Substitutions in a minibinder against a bacterial ChrR-like cupin domain

The target was a bacterial ChrR-like cupin domain-containing protein.

Target sequence: MDIEGFGTPIDPDRIEWVETPGGNSTKVLRVSEETGSYTALFKAEKGTVNPPHIHLGPADFYVLSGRMDYRGGSSKAGDWIYEPNGAVHEATSHPEETVYLANVHGAIAFYGEDPGDGSERPIVGISDWRGMKAIQDLQKTTG

Starting binder, the first template: SFKKGAEKIRDLIKEMIDLLENDRGDPDFRKKYKEKLDKAAKIHKKLRKEITEDNIDTYDELWGKIYHLQIIFLKLQ

Computed backbone of the complex, before any changes:
Amino acid sequence: MDIEGFGTPIDPDRIEWVETPGGNSTKVLRVSEETGSYTALFKAEKGTVNPPHIHLGPADFYVLSGRMDYRGGSSKAGDWIYEPNGAVHEATSHPEETVYLANVHGAIAFYGEDPGDGSERPIVGISDWRGMKAIQDLQKTTG
Amino acid sequence: SFKKGAEKIRDLIKEMIDLLENDRGDPDFRKKYKEKLDKAAKIHKKLRKEITEDNIDTYDELWGKIYHLQIIFLKLQ
């Protein structure tokens, strides 16, 4: 890429999907260590259910195809969704294959089971720029 | 059943942790780890059809643990 003019286009069709749990796949387009942000395409196959989580920085999503159902609503192809810093998501489901573009500006923390003793739900996993960099470094490209 | 599938996933998770702690010098480490990771993910995906209000928290916990173990595997490259 030549930085002096403007960026070189990325063709996502040259990037292979990396499978992730529950029927999800990821293509990483950009990772910024300096800001802790990333841009990725996510694909959820029909029947995917994704866990609740909290955004530890703002994010936005553009649905390219398919549908995301959640408590109190749904998002579909052509919709844009903004998640402010601290937004908590309920579990989501996909009645059809869904592809969406995400710009994420902080870590995403996934919840574990409720301990049942009045203590807070544990955070069992973190998705952040380091994890996305690991995916990016290993995703295969053609051409 | 969901319970049987979840127990198998937890066993695979324990096996992957054991590989990380005790067998990183094994020439077959990456292959063994990857096979267990893939099997856990496959079982977990099948459990989608058996999700209920009573077990979704377990489904979600296992989702997060499998993701974490995948990222660890990728970082060991």

All structures and binding effects here were computed, not measured, and reflect a prediction model's judgment of the interface.

1. The first mutant was Lys45Glu + Gln77Ala. Binder Lys45, in helix 2, lay against target Gly22 and formed a salt bridge with target Glu45, while the terminal Gln77 touched target Leu138. Predicted binding was greatly reduced, and no reliable complex emerged. Turning a salt bridge into two facing acids was a plausible cause, although the substitutions were not separated.

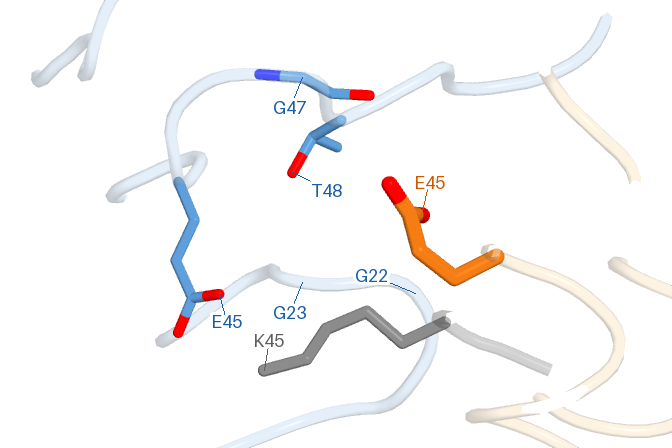
Lys45Glu near target Gly22 and Glu45, with the old side chain in gray, the new one in orange and target residues in blue. Only one of the repeated predictions is pictured each time, with dashes for its possible hydrogen bonds; the text counts only contacts that most of the models share.

2. Asp57Trp + Leu74Glu changed both ends of helix 3. Asp57 had touched target Glu113 and paired with target Arg121, and Leu74 had rested on target Ala134, Ile135 and Leu138. The calculation strongly disfavored this mutant and could not place it with confidence. Either a bulky ring replacing a salt bridge or a charge on a hydrophobic patch could have been responsible.

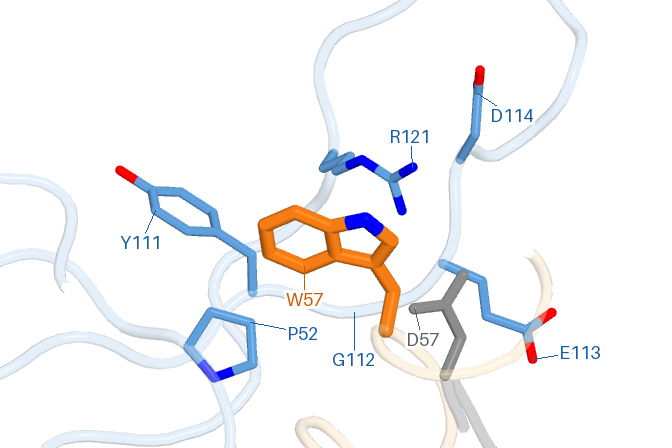
Asp57Trp beside target Glu113, Asp114 and Arg121.

3. In Arg48Asn + Asp57Lys, binder Asp57 was replaced along with Arg48 of helix 2, which had paired with target Glu45 and hydrogen-bonded to target Thr48 and the Gly22 backbone. The predicted effect was strongly negative, with no dependable binding geometry. Asparagine probably lacked the reach and charge for those bonds, and lysine may have repelled target Arg121.

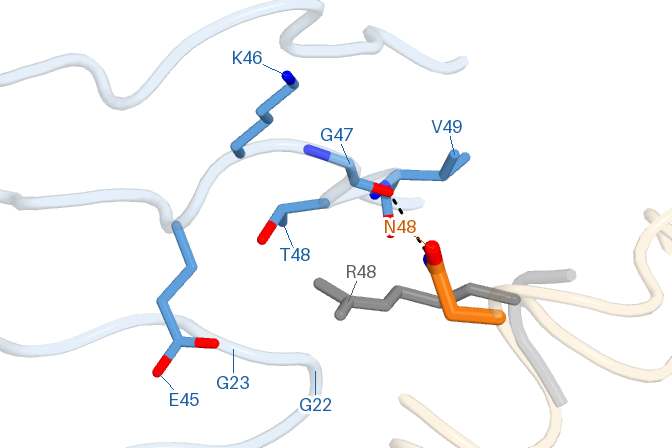
Arg48Asn among target Gly22, Glu45, Gly47 and Thr48.

4. Ile66Val shortened a helix 3 side chain that leaned on target Pro21. By the model, this mutant was less likely to bind. Valine still touched the proline, so no lost contact explained the result, though a smaller side chain may have covered the ring less snugly.

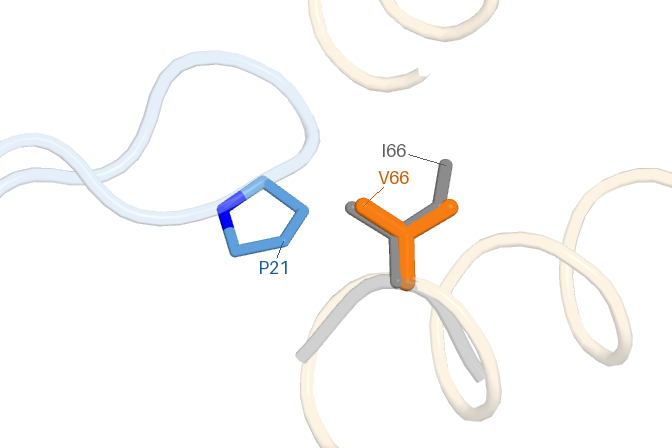
Ile66Val next to target Pro21.

5. Asp57Gln neutralized the binder residue that touched target Glu113 and paired with target Arg121. Predicted binding improved. Glutamine gave up the salt bridge but packed against both residues and hydrogen-bonded to the backbone of target Asp114, while binder Glu61 gained a bond to the target Glu113 backbone. A longer, neutral amide apparently suited this acidic loop. This mutant became the template.

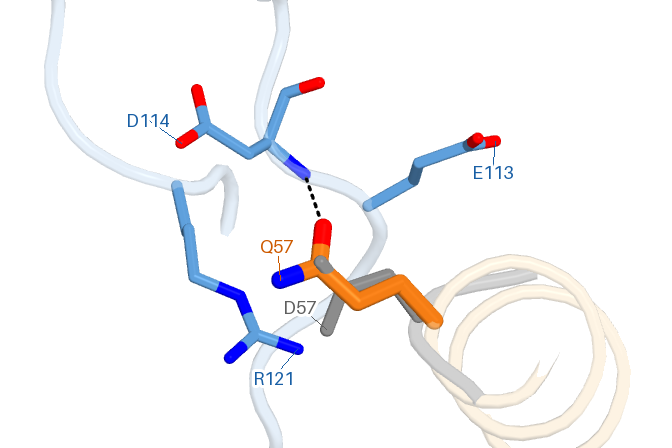
Asp57Gln with target Glu113, Asp114 and Arg121.

6. Arg48His + Ile51Val altered the binder arginine that bonded to target Gly22, Glu45 and Thr48, and a loop isoleucine resting on target Val49. The mutant was far less likely to bind, and its modelled position was uncertain. A short, largely neutral histidine probably could not maintain the arginine's network, but trimming the isoleucine may also have mattered.

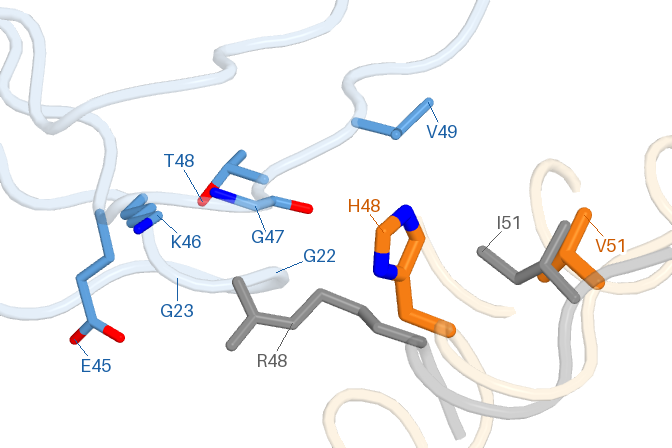
Arg48His and Ile51Val near target Glu45, Thr48 and Val49.

7. Next came Tyr67His + Gln77Glu. Tyr67, midway along helix 3, had packed against target Pro21 and Ser127, and Gln77 against target Leu138. The pair was predicted to destabilize the complex greatly. Histidine touched target Pro21 and Phe110 but not Ser127, glutamate made no lasting contact, and binder Ile71 lost target Ile135. Thinner packing along the target's helix was one possible explanation.

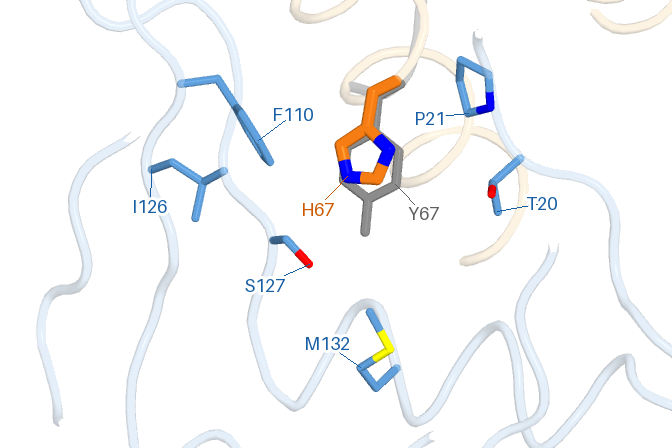
Tyr67His among target Pro21, Phe110 and Ser127.

8. Arg10Tyr + Arg48Ala + Lys65Ala removed three positive charges from the binder. Arg10, in helix 1, had only grazed target Glu113, Arg48 had held its network around target Glu45, and Lys65 had touched target Val124. Predicted binding fell sharply, leaving no credible arrangement. Arg48 had the most contacts to lose and was the likeliest culprit, though it was not changed alone.

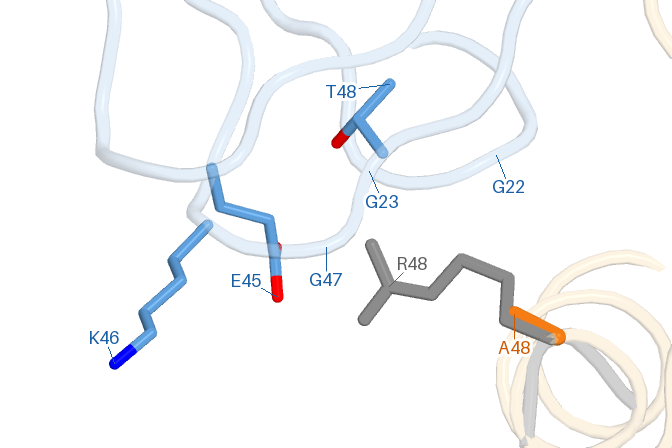
Arg48Ala, overlaid on the template's pose, near target Gly22, Glu45 and Thr48.

9. Gln57Leu + Thr58Val changed neighbors at the start of helix 3. Gln57 had hydrogen-bonded to the backbone of target Asp114, and Thr58 to target Glu113. The calculation heavily disfavored the mutant and found no convincing placement. Both replacements were similar in size to the originals but unable to make side-chain hydrogen bonds, suggesting that this charged loop needed polar partners.

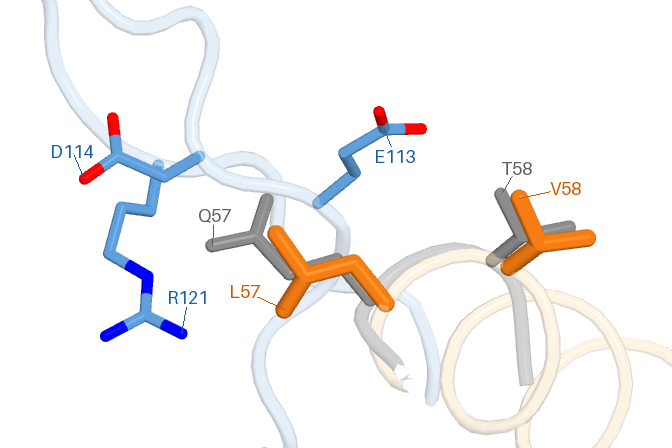
Gln57Leu and Thr58Val facing target Glu113, Asp114 and Arg121.

10. In Gln57Lys + Tyr59Leu + Trp63Gln, the binder's partner for target Asp114 was replaced with two aromatics. Tyr59 had brushed target Gly22 and Val49. Trp63 had packed against target Pro21, Pro51 and Phe110, hydrogen-bonding to Asn50 and the Pro21 backbone. The predicted effect was severely negative, and the complex could not be modelled reliably. Losing the well-embedded indole seemed costly, but blame could not be apportioned.

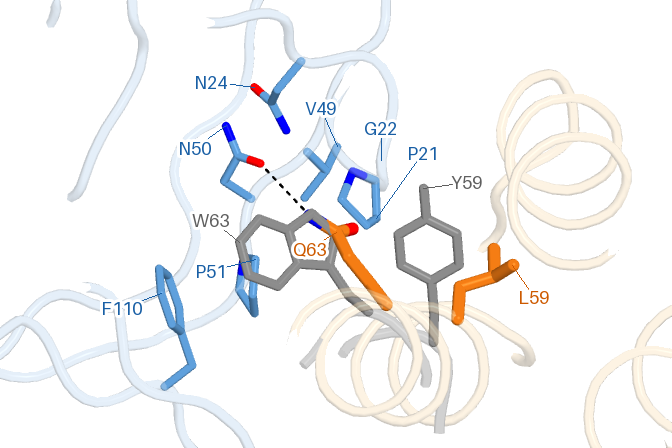
Trp63Gln and Tyr59Leu near target Pro21, Val49, Asn50, Pro51 and Phe110.

11. Glu61Ser replaced a helix 3 acid that touched target Gly112 and Glu113, bonding to the latter's backbone despite their like charges. Predicted binding was reduced. Serine kept only the Gly112 contact. In this template, the lost packing and hydrogen bond apparently outweighed any relief from repulsion.

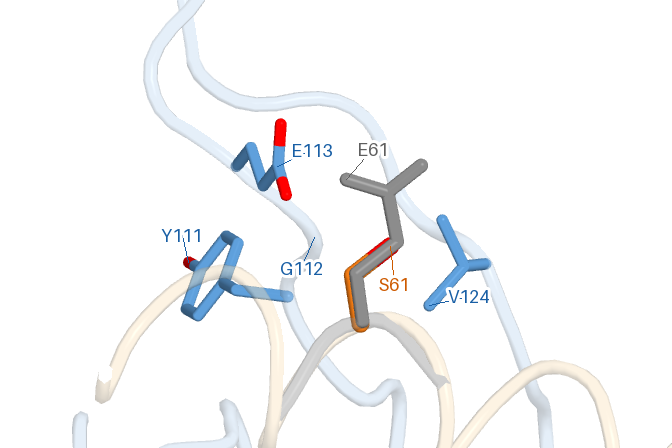
Glu61Ser beside target Gly112 and Glu113.

12. Glu61Leu + Tyr67Ile + Gln77Glu changed the binder residues touching, respectively, target Gly112 and Glu113, Pro21 and Ser127, and Leu138. By the model, binding became much less likely, with no trustworthy pose. Leucine could not keep the glutamate's hydrogen bond, and isoleucine offered no flat ring to the proline, but their separate effects were unknown.

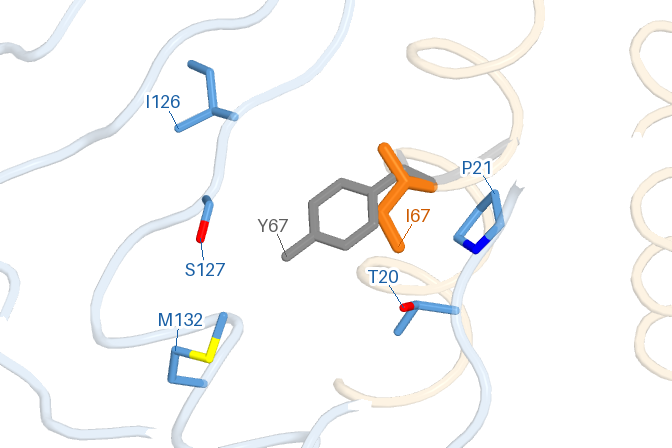
Tyr67Ile, overlaid on the template's pose, near target Pro21, Ser127 and Met132.

13. Tyr67Trp enlarged the binder ring lying against target Pro21 and Ser127. The calculation disfavored it. Tryptophan actually added contacts with target Thr20, Phe110 and Met132 and a hydrogen bond to the Ile126 backbone. However, binder Glu61 lost its backbone bond to target Glu113, and binder Gln70 its packing on target Thr20. In this setting, fitting the larger ring may have disturbed its neighbors.

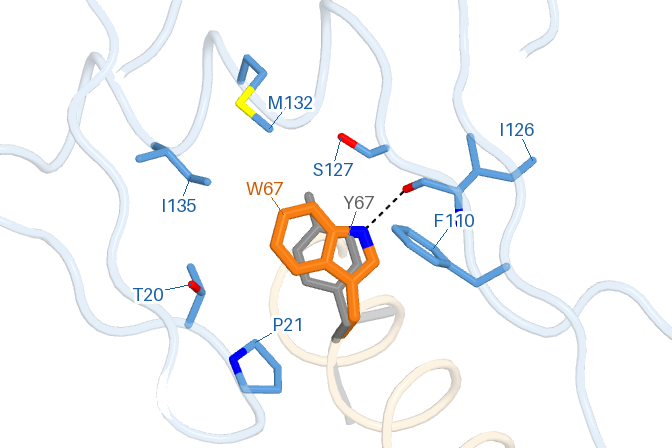
Tyr67Trp among target Thr20, Pro21, Phe110, Ile126 and Met132.

14. Leu74Asn put an amide where the binder's leucine had met Ala134, Ile135 and Leu138 of the target's helix. This single substitution was predicted to destabilize the complex severely, and no clear docking remained. The patch probably required a nonpolar partner, which also fitted the result with glutamate here in mutant 2.

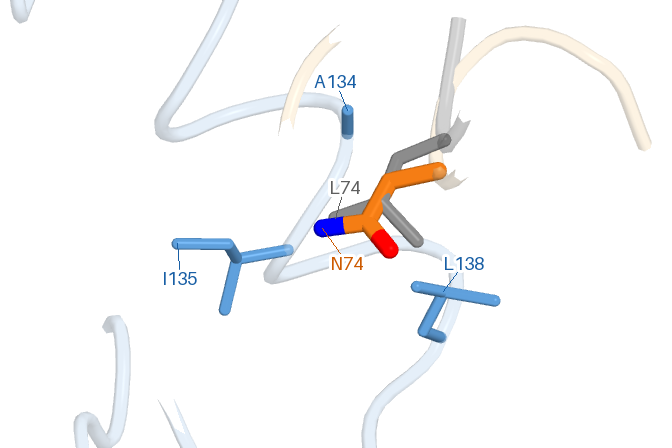
Leu74Asn facing target Ala134, Ile135 and Leu138.

15. Ala41Met + Glu61Ser + Tyr67Trp combined two earlier substitutions with one in helix 2. Ala41 had made no stable target contact, Glu61 had touched target Gly112 and Glu113, and Tyr67 target Pro21 and Ser127. The predicted effect was positive. Methionine reached target Glu19, Thr20 and Pro21, tryptophan packed broadly and bonded to the target Ile126 backbone, and serine kept target Gly112. Binder Lys45 also gained a salt bridge to target Glu19. Since serine and tryptophan had each been disfavored alone, either the methionine outweighed them or the substitutions cooperated. All three entered the template.

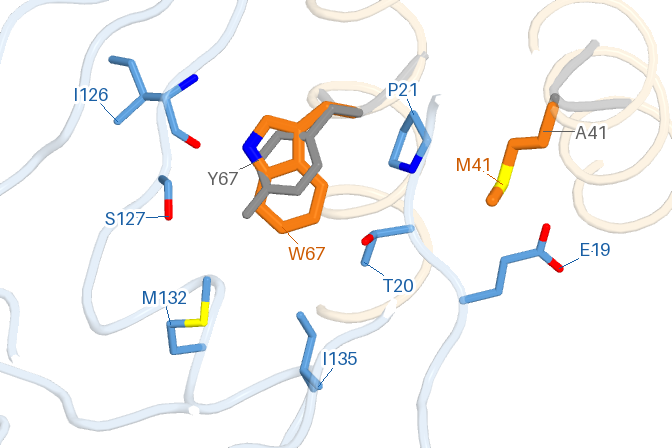
Tyr67Trp and Ala41Met around target Glu19, Thr20, Pro21, Ile126 and Met132.

16. Trp63His shrank the binder ring that sat among target Pro21, Pro51 and Phe110 and bonded to Asn50 and the Pro21 backbone. This mutant was less likely to bind, by the model. Histidine kept both proline contacts but lost Phe110 and both hydrogen bonds, and binder Trp67 lost its bond to target Ile126. The site seemed to need the full indole.

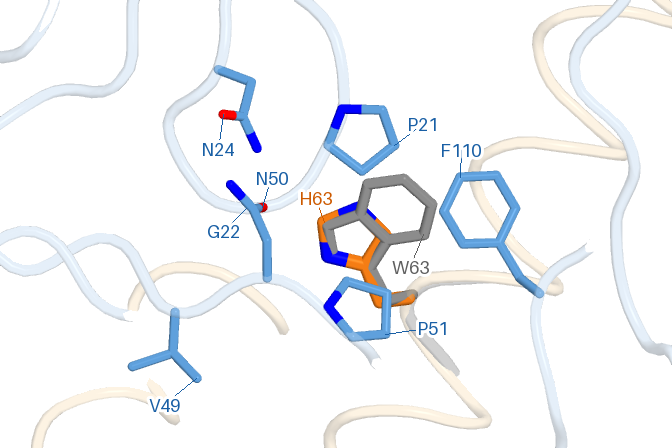
Trp63His among target Pro21, Asn50, Pro51 and Phe110.

17. Asp60Asn + His68Asn introduced two amides into helix 3. Asp60 had rested on target Pro51 and Pro52, while His68 had scarcely reached target Val124. The pair was predicted to stabilize the complex. Asn60 kept the same contacts, whereas Asn68 packed on target Gly125 and hydrogen-bonded to the backbones of Val124 and Ile126. An amide can both donate and accept along a strand's edge, making Asn68 the likelier contributor, though removing a charge beside the prolines may have helped. Both were carried into the template.

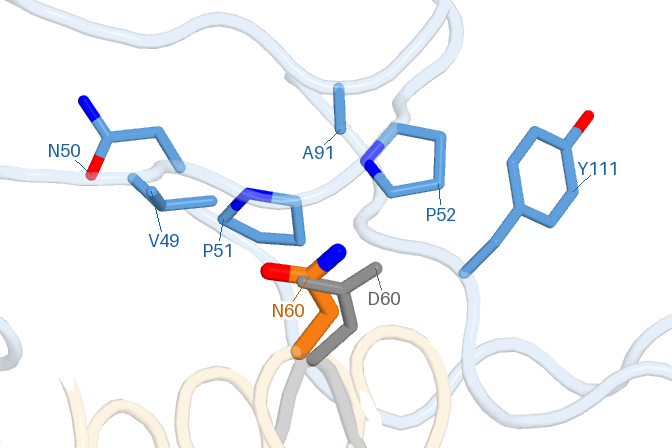
Asp60Asn beside target Pro51 and Pro52.

18. Lys65Arg exchanged one long, positive side chain for another where the binder touched target Val124. Predicted binding was essentially unchanged. Arginine only skimmed the valine, suggesting that this contact contributed little. The template kept lysine.

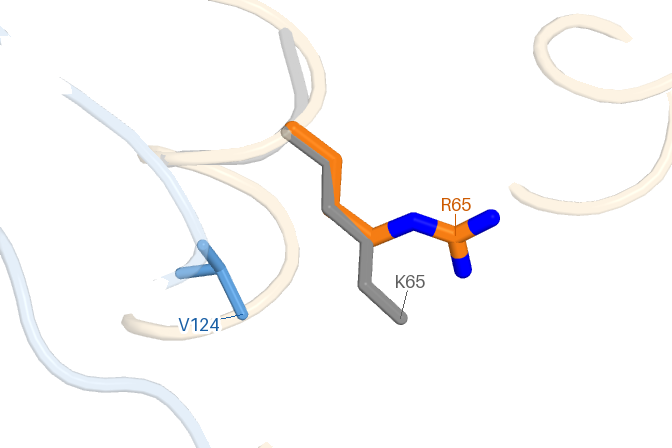
Lys65Arg next to target Val124.

19. Asn60Ala + Lys75Leu replaced binder residues lying against target Pro51 and Pro52, and target Arg130, respectively. The predicted effect was about neutral. Alanine retained only Pro51, and leucine touched target Ala134 instead of Arg130. Either both positions were tolerant or a loss and a gain cancelled, and neither substitution was kept.

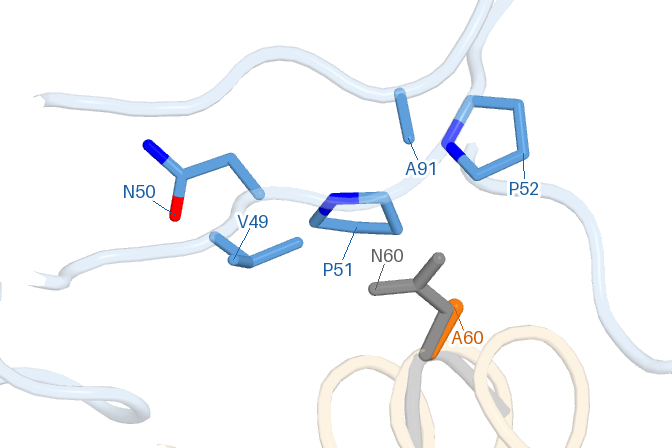
Asn60Ala near target Pro51 and Pro52.

The best design was mutant 17, carrying Ala41Met + Asp57Gln + Asp60Asn + Glu61Ser + Tyr67Trp + His68Asn. Its interface was modelled with confidence, and its predicted binding was far better than that of the starting binder.

Final sequence: SFKKGAEKIRDLIKEMIDLLENDRGDPDFRKKYKEKLDKAMKIHKKLRKEITEDNIQTYNSLWGKIWNLQIIFLKLQ

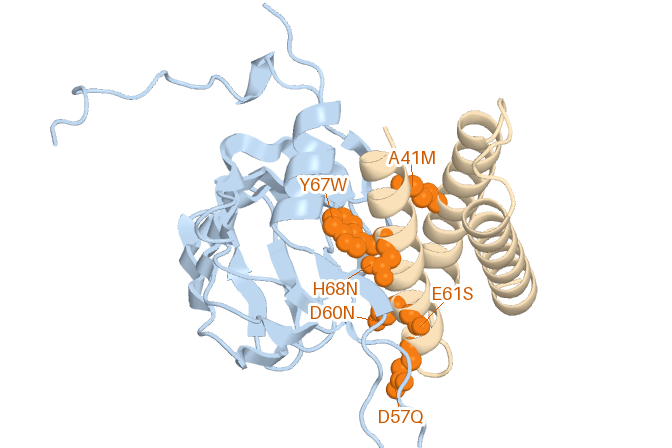
The final complex, with the target in pale blue, the binder in pale orange and the side chains that differ from the start as orange spheres.

The predictions favored a binder that surrounded target Pro21 with large, mostly nonpolar side chains: Trp63, Ile66, and Met41 with Trp67. Trp63 supplied hydrogen bonds as well as packing, while Trp67 and Ser61 were favored only together and in the company of Met41. Farther along helix 3, the predictions favored a hydrophobic Leu74 against target Ala134, Ile135 and Leu138.

Around this core, the favored design placed neutral hydrogen-bonding groups on the target's loop and strand: Gln57 and Thr58 at target Glu113 and Asp114, and Asn68 at the backbone of target Val124 and Ile126. It also kept positive Lys45 and Arg48 facing target Glu45. Every mutant lacking either was strongly disfavored, though each carried other substitutions. Binder positions 60, 65 and 75 appeared more forgiving.

The calculations argued against smaller side chains at binder positions 63 and 66 and a polar one at 74. Less directly, they argued against a non-aromatic or smaller residue at 67, loss of positive charge at 45 or 48, and hydrophobic or positive residues at 57.